Researcher: An arginine on a helix of our target, a nucleoside deaminase from Gemmatimonadaceae, forms a salt bridge with a 92-residue minibinder.

The target sequence is: MQLALNEARRALHVGEAPIGCVLLDADGSVIGAGHNAMRETGVVTAHAEMKAFEAAANKVLPGQSYTLVTTLEPCVMCTGAAMLAGVTTIVYGLKAPADAGTARVEPPDSPNATAPAVIGQVGAAESRALFHQWLEMHGDDESRCEQRLFIDQLLALTDEVVSGESTKPTATRARPNSESPLCPQ

The starting binder is: GLSDEEALNEAMRLLWNTDILEAMQFLKDEYGASDEEAEELMSFLLDVMTDQELLSKFDVIFDEEDGEYYVYKKPEGNEILEEFKKIAEKNR

The predicted pose of the binder on its target:
């Protein structure tokens, strides 16, 4: 988890949403790493997990054990990619209830697809702190408004509850569409 | 001021505790660096922190009493220190 958090710290430094990921082989060696690069590349699918798979390239072999370690719970896209890539274990930091794929994506039937074991909340407080630091550094930057809306929602949905309840916000309807008053067109 | 080794350790400590703005300001104060010069130092440190082999040349200690990480260069990390010093000096 620490190497993934360091990738997220790199993302934070360059003004990206602070999400980092590493892909480990069975020996615990890093074979791919990346951070969120959506702003830098202009590619809406440039998630930390996707960048880690790109960096691993042809190092992911069928029938081997791989662990995807990511600072934020992978979305539906990245969960499906992990399953198709043959990832056997997903370890994630902070929950991401709005987009989470680990509870929403059924494993594909393709021959090399996996049903990964999922271990969450590993370093969740550290991952959460990165998003707070992002708000301090970039929260007032209008050019990052869509990132801010994502981070605000994430922090609201993952707010700790001392009473032992799972989550307080049970929004049947989230904020208005992408044209909300916080993000000018 | 601090020695270059002490400055390397302190900057990495701040980054490890998610104090990005503080790390940037520390490097600017310690080296009299411009934003651009401090940015280059930050990029180097983040390259070290994201490389499994380079990072193995540091001790990272979590202190449960204060909830903070502490970072110390091992002797094996002397080449990293020399590169850090080169970056700090090249714009002086």
């Amino acid at each position: 988890m620490q190497l993934a958090l360091n990738e997220a710290r790199r993302a934070l430094h360059v003004g990206e949403a602070p999400i980092g990921c590493v892909l480990l082989d069975a020996d615990g060696s890093v074979i791919g790493a990346g951070h969120n690069a959506m702003r830098e590349t202009g590619v809406v699918t440039a998630h930390a997990e996707m960048k880690a798979f790109e960096a691993a390239a042809n190092k992911v072999l069928p029938g081997q054990s791989y662990t995807l370690v990511t600072t934020l719970e992978p979305c539906v896209m990245c969960t499906g990619a992990a399953m198709l890539a043959g990832v056997t274990t997903i370890v994630y930091g902070l929950k991401a209830p709005a987009d989470a794929g680990t509870a929403r994506v059924e494993p594909p039937d393709s021959p090399n697809a996996t049903a990964p074991a999922v271990i969450g909340q590993v370093g969740a407080a550290e991952s959460r702190a990165l998003f707070h630091q992002w708000l301090e550094m970039h929260g007032d930057d209008e050019s990052r408004c869509e990132q801010r809306l994502f981070i605000d929602q994430l922090l609201a949905l993952t707010d700790e509850v001392v009473s032992g309840e799972s989550t307080k916000p049970t929004a049947t309807r989230a904020r208005p569409n992408s044209e909300s008053p916080l993000c000018p067109q | 001021g601090l020695s270059d080794e002490e400055a390397l350790n302190e900057a990495m400590r701040l980054l490890w505790n998610t104090d990005i703005l503080e790390a940037m300001q520390f490097l600017k104060d310690e080296y009299g660096a411009s934003d651009e010069e401090a940015e280059e130092l930050m990029s180097f440190l983040l390259d070290v922190m994201t490389d499994q082999e380079l990072l193995s040349k540091f001790d990272v200690i979590f202190d449960e009493e204060d909830g903070e990480y502490y970072v110390y260069k091992k002797p094996e990390g002397n080449e990293i220190l020399e590169e850090f010093k080169k970056i700090a000096e090249k714009n002086r």

Modeller: That is target Arg10, on the same helix as Asn6, Arg9 and His13. Every structure and binding outcome here comes from a prediction model, with nothing measured. Each round changes the parent, meaning the best binder so far.

Researcher: What does Thr50Asp do in binder helix 3?

Modeller: It is predicted to be very harmful. Thr50 hydrogen-bonds to target Arg10 and rests against Asn6 and Glu7, whereas the variant cannot be placed reliably. Aspartate may be repelled by Glu7.

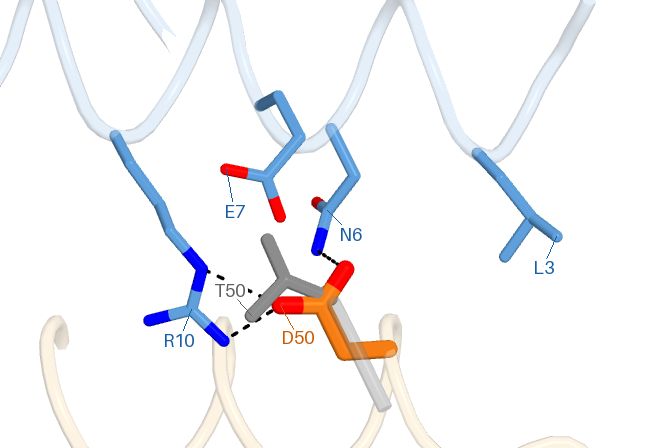
Thr50Asp is shown with the old side chain gray, the new one orange, and target Leu3, Asn6, Glu7 and Arg10 blue. The close-ups each come from a single predicted structure, whose polar contacts are dashed; the text goes by what most predictions agree on, which may be fewer bonds.

Researcher: And Leu21Phe, in helix 2?

Modeller: It ranks worse. Both side chains lie against target Glu136 and Met137, so the contacts don't explain the drop.

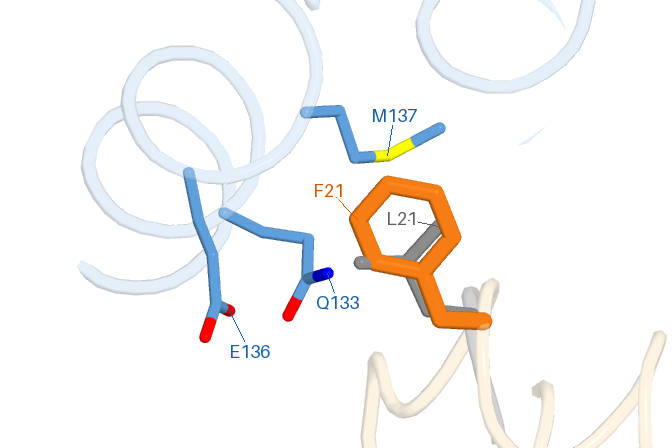
Leu21Phe is shown beside target Gln133, Glu136 and Met137.

Researcher: What about Leu15Ile, in helix 1?

Modeller: Predicted affinity is higher, and this becomes the parent. The backbone hydrogen bond to target Arg9 stays, and isoleucine also nestles against that arginine, perhaps because it branches closer to the backbone.

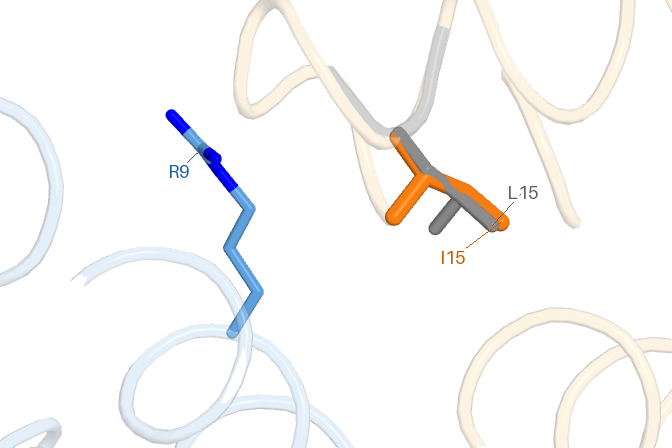
Leu15Ile is shown with target Arg9.

Researcher: Glu37Ile, in helix 3?

Modeller: It is predicted to be neutral and is not kept. Neither side chain makes lasting contact with the target.

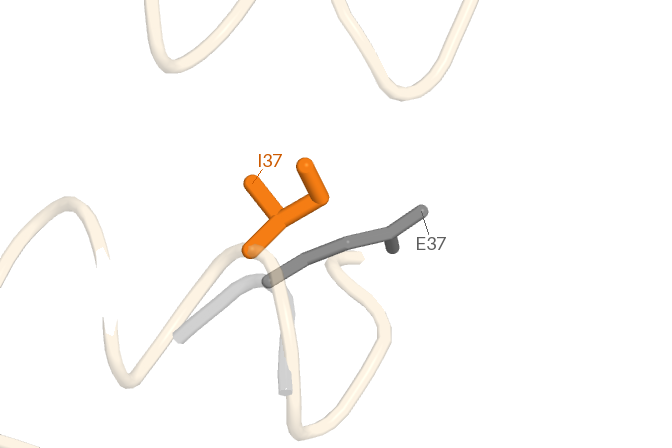
Glu37Ile is shown with no target residue close enough to draw.

Researcher: How does Leu21Asn + Leu46Ser fare, across helices 2 and 3?

Modeller: It ranks far worse, with no dependable binding arrangement. In the parent, Leu21 covers target Glu136 and Met137, while Leu46 lies along Arg9, Arg10 and His13. Smaller polar residues probably sacrifice that packing, though this round cannot separate their effects.

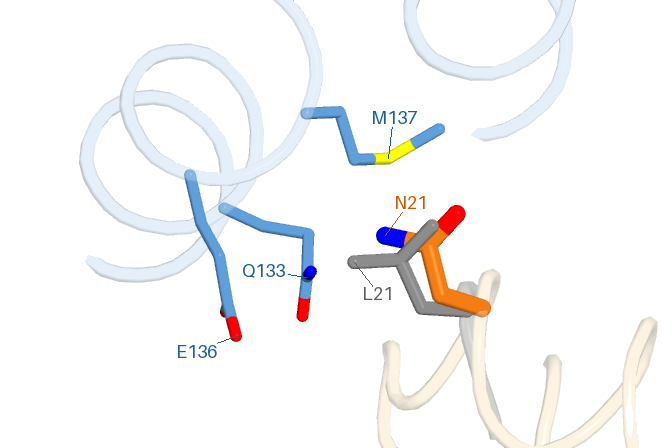
Leu21Asn is overlaid on the parent's pose near target Gln133, Glu136 and Met137.

Researcher: What happens with Thr50Val?

Modeller: Predicted affinity is lower. Valine still touches target Asn6, Glu7 and Arg10 but has no hydroxyl to bond with Arg10. Binder Leu46 also loses its backbone hydrogen bond to Arg10, and binder Tyr69 its packing against target Glu126. Threonine's shape alone seems insufficient.

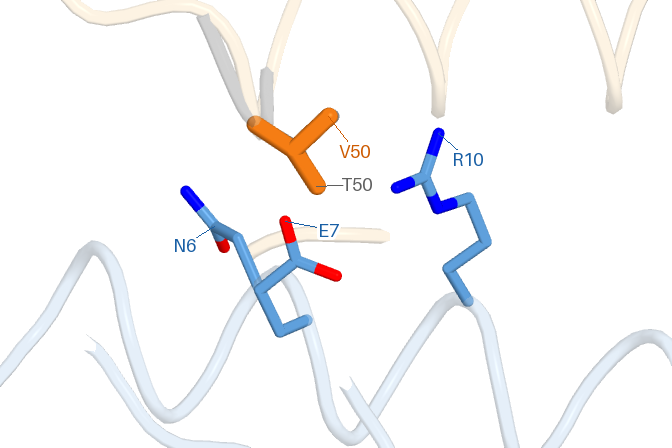
Thr50Val is shown with target Asn6, Glu7 and Arg10.

Researcher: And Asp47Tyr, in helix 3?

Modeller: It is expected to hurt badly. Asp47 supplies the salt bridge to target Arg10, which a bulky, uncharged tyrosine cannot make, and the variant's placement becomes uncertain.

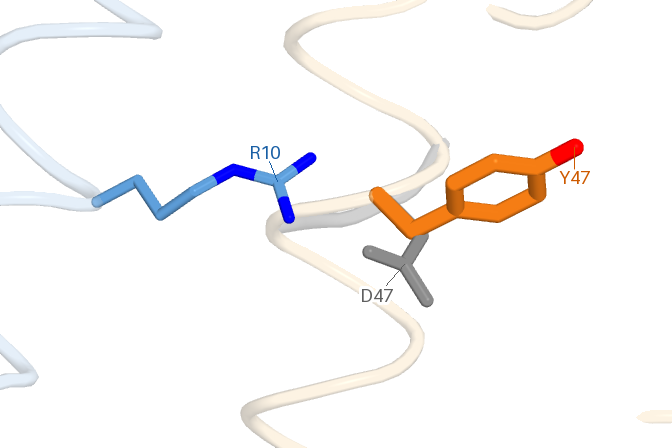
Asp47Tyr is overlaid on the parent's pose beside target Arg10.

Researcher: What about Leu21Pro + Tyr31Phe, both in helix 2?

Modeller: The pair is predicted to be beneficial, and both carry forward. Pro21 keeps target Met137 but leaves Glu136, while position 31 has no stable target contact either way. Binder Ile20 and Met24 gain contact with target His13, although Leu46 stops packing against target Arg9, and Thr50 against Arg10. Proline is often tolerated near a helix's start and may adjust its seating, but neither change can be credited alone.

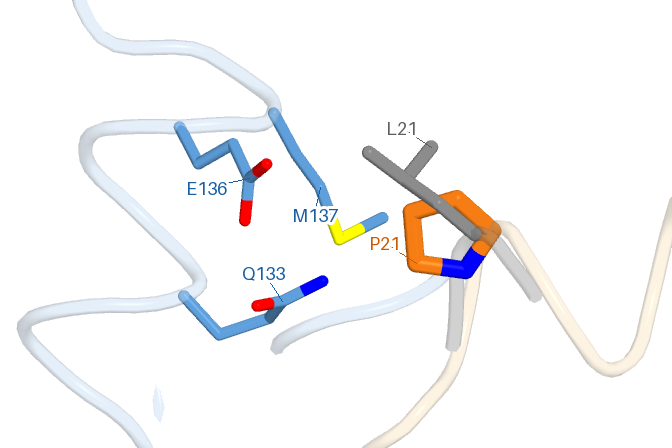
Leu21Pro is shown with target Gln133, Glu136 and Met137.

Researcher: Trp16Phe, in helix 1?

Modeller: It is predicted to be harmless, but the parent stays. Phenylalanine gives up the hydrogen bond and packing with target Gln2, retaining contact with Asn6 and the backbone bond to Arg9. This residue's hold on Gln2 therefore looks dispensable.

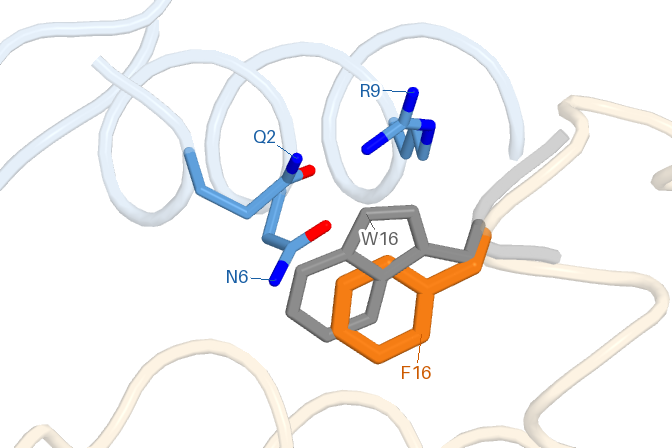
Trp16Phe is shown with target Gln2, Asn6 and Arg9.

Researcher: How about Ile20Thr, in helix 2?

Modeller: Predicted affinity is much lower. Isoleucine spans target Leu12, His13 and Met137, whereas threonine reaches only His13, and binder Thr18 loses its hydrogen bond to target Arg9. The patch apparently needs the larger hydrophobic side chain.

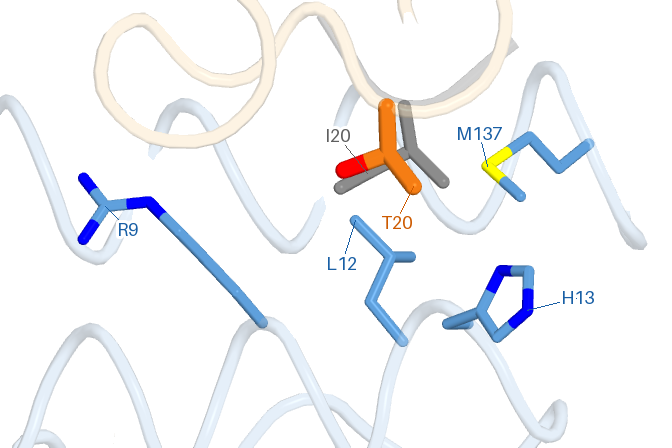
Ile20Thr is shown among target Arg9, Leu12, His13 and Met137.

Researcher: What does Asp47Glu do?

Modeller: It is predicted to be strongly deleterious. The charge is the same, yet the salt bridge dwindles to a glancing contact with target Arg10, even as binder Thr50 regains packing there. Together with the tyrosine result, this suggests that both charge and reach matter.

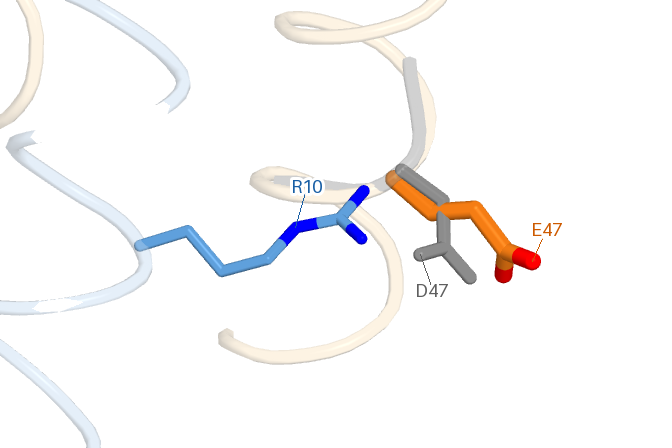
Asp47Glu is shown beside target Arg10.

Researcher: And Thr18Met + Leu55Val, in a loop and helix 4 respectively?

Modeller: Together they rank far worse. Met18 keeps target Leu130 but trades the Arg9 hydrogen bond and Gln133 contact for Glu126 and Ala129, while binder Ile20 loses target Leu12. Position 55 only grazes target Leu3 and Asn6 in either form. The loop change is the likelier cause, but it is not isolated.

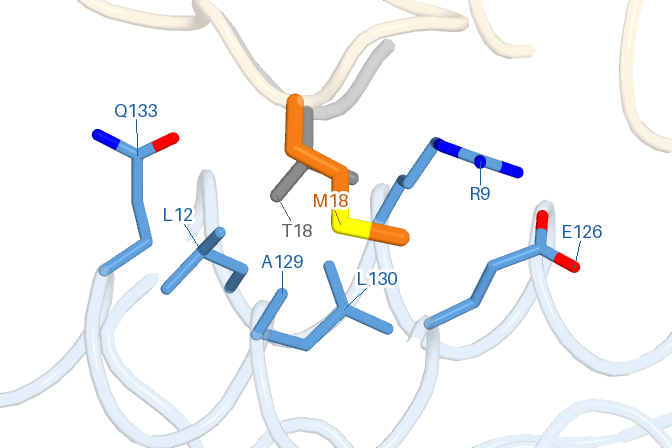
Thr18Met is shown with target Arg9, Leu12, Glu126, Ala129, Leu130 and Gln133.

Researcher: What about Leu46Gln?

Modeller: It is expected to hurt greatly. Leu46 sits against target Arg10 and His13, with a backbone hydrogen bond to Arg10, and glutamine yields no trustworthy complex. An amide probably suits the arginine's hydrocarbon stem and the histidine ring less well.

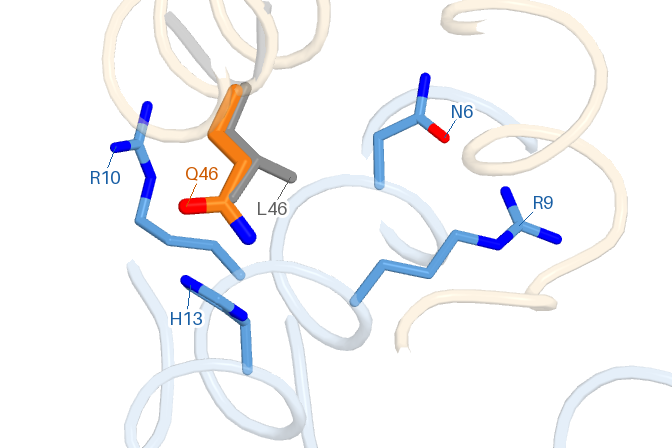
Leu46Gln is overlaid on the parent's pose near target Asn6, Arg9, Arg10 and His13.

Researcher: Met42Leu, in helix 3?

Modeller: That ranks far worse. Leucine still meets target His13, but binder Ile20 and Met24 lose it, and Thr18 loses its bond to target Arg9. Added contacts from binder Pro21, Leu46 and Thr50, to Gln133, Arg9 and Arg10 respectively, do not compensate. Branching may disturb the fit around His13.

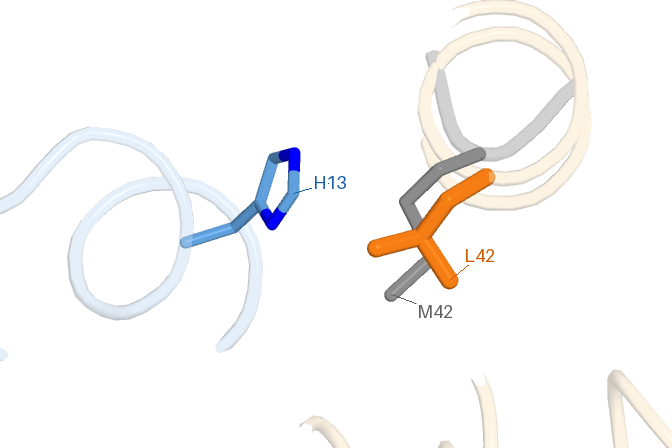
Met42Leu is shown beside target His13.

Researcher: And Met42Gln?

Modeller: Predicted affinity is far lower, and the binder's position is unresolved. Glutamine resembles methionine in length but is polar, so target His13 seems to favor a partner here that is both flexible and hydrophobic.

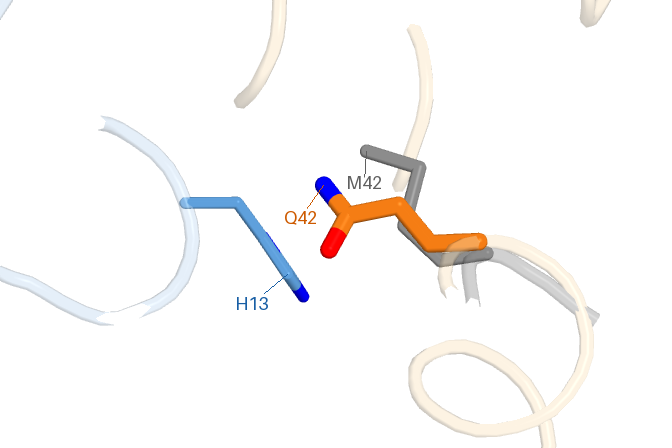
Met42Gln is overlaid on the parent's pose beside target His13.

Researcher: How does Leu46Asp fare?

Modeller: It is predicted to be very harmful, with no reliable placement. Although an acid could attract target Arg10, it removes leucine's nonpolar surface against Arg10 and His13. That loss would also account for the serine and glutamine variants.

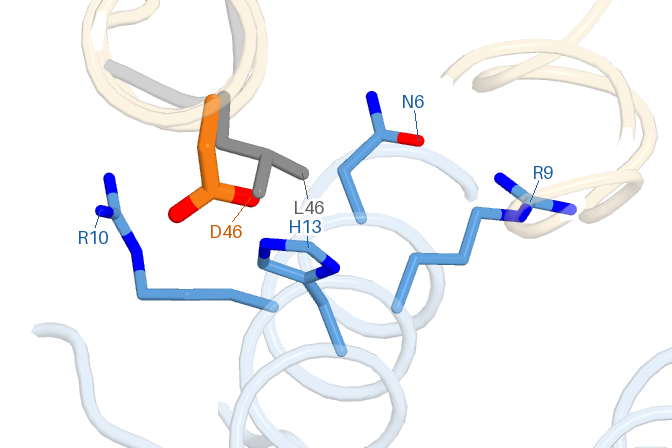
Leu46Asp is overlaid on the parent's pose near target Asn6, Arg9, Arg10 and His13.

Researcher: What about Ser43Met, in helix 3?

Modeller: It is predicted to be helpful and joins the parent. Serine only brushes target Arg10, whereas methionine reaches Val14, plausibly extending the hydrophobic interface along the target helix.

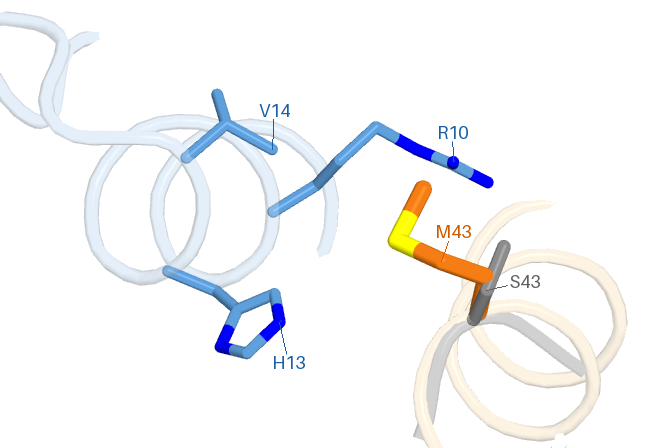
Ser43Met is shown with target Arg10, His13 and Val14.

Researcher: And Glu39Arg, in the same binder helix?

Modeller: It ranks far worse. Glu39 leans on target His13 and hydrogen-bonds to it, while the variant has no convincing docked position. Arginine reverses the charge and replaces a hydrogen-bond acceptor with a donor, which probably breaks that pairing.

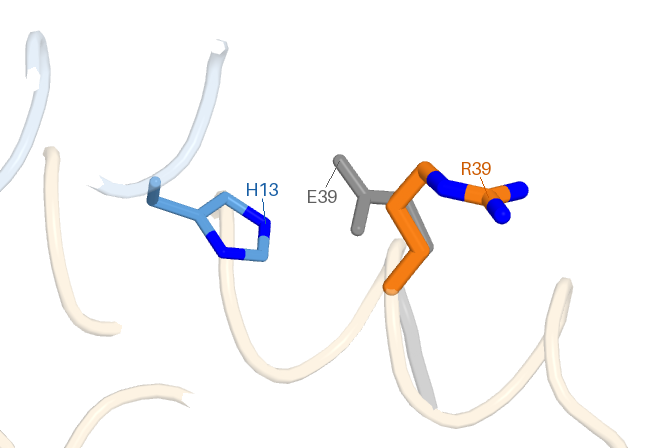
Glu39Arg is overlaid on the parent's pose beside target His13.

Researcher: Which design is best overall?

Modeller: The one carrying Leu15Ile + Leu21Pro + Tyr31Phe + Ser43Met. It ranks far better than the start, and its interface is predicted with confidence.

Its sequence is: GLSDEEALNEAMRLIWNTDIPEAMQFLKDEFGASDEEAEELMMFLLDVMTDQELLSKFDVIFDEEDGEYYVYKKPEGNEILEEFKKIAEKNR

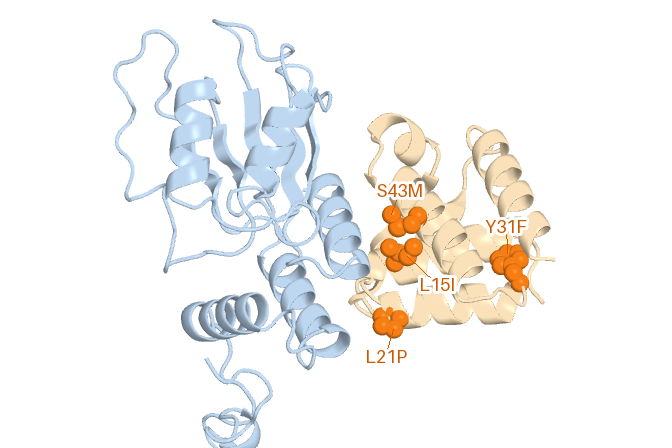
The final complex is shown with the target pale blue, the binder pale orange, and side chains that differ from the start as orange spheres.

Researcher: So what does this target want from a binder?

Modeller: The predictions favor a close fit around target Arg10 and His13. For Arg10, that means a short acid at binder position 47, threonine's hydroxyl at 50 and a hydrophobic leucine at 46. For His13, it means glutamate at 39, flexible methionine at 42 and isoleucine at 20, which also reaches target Leu12 and Met137.

Around that core, they favor methionine at 43 against target Val14, isoleucine at 15, the Pro21 and Phe31 pair, and probably Thr18 bonded to target Arg9. Position 16 accepts tryptophan or phenylalanine. Binder Met24, Met49, Gln52 and Tyr69 also contact the target, but their preferences are untested.

The predictions argue against polar replacements at 20, 42 and 46, phenylalanine at 21, arginine at 39, tyrosine at 47 and aspartate at 50. Even the conservative changes Asp47Glu, Met42Leu and Thr50Val are expected to hurt, so length, branching and hydrogen bonding all deserve preserving in the core.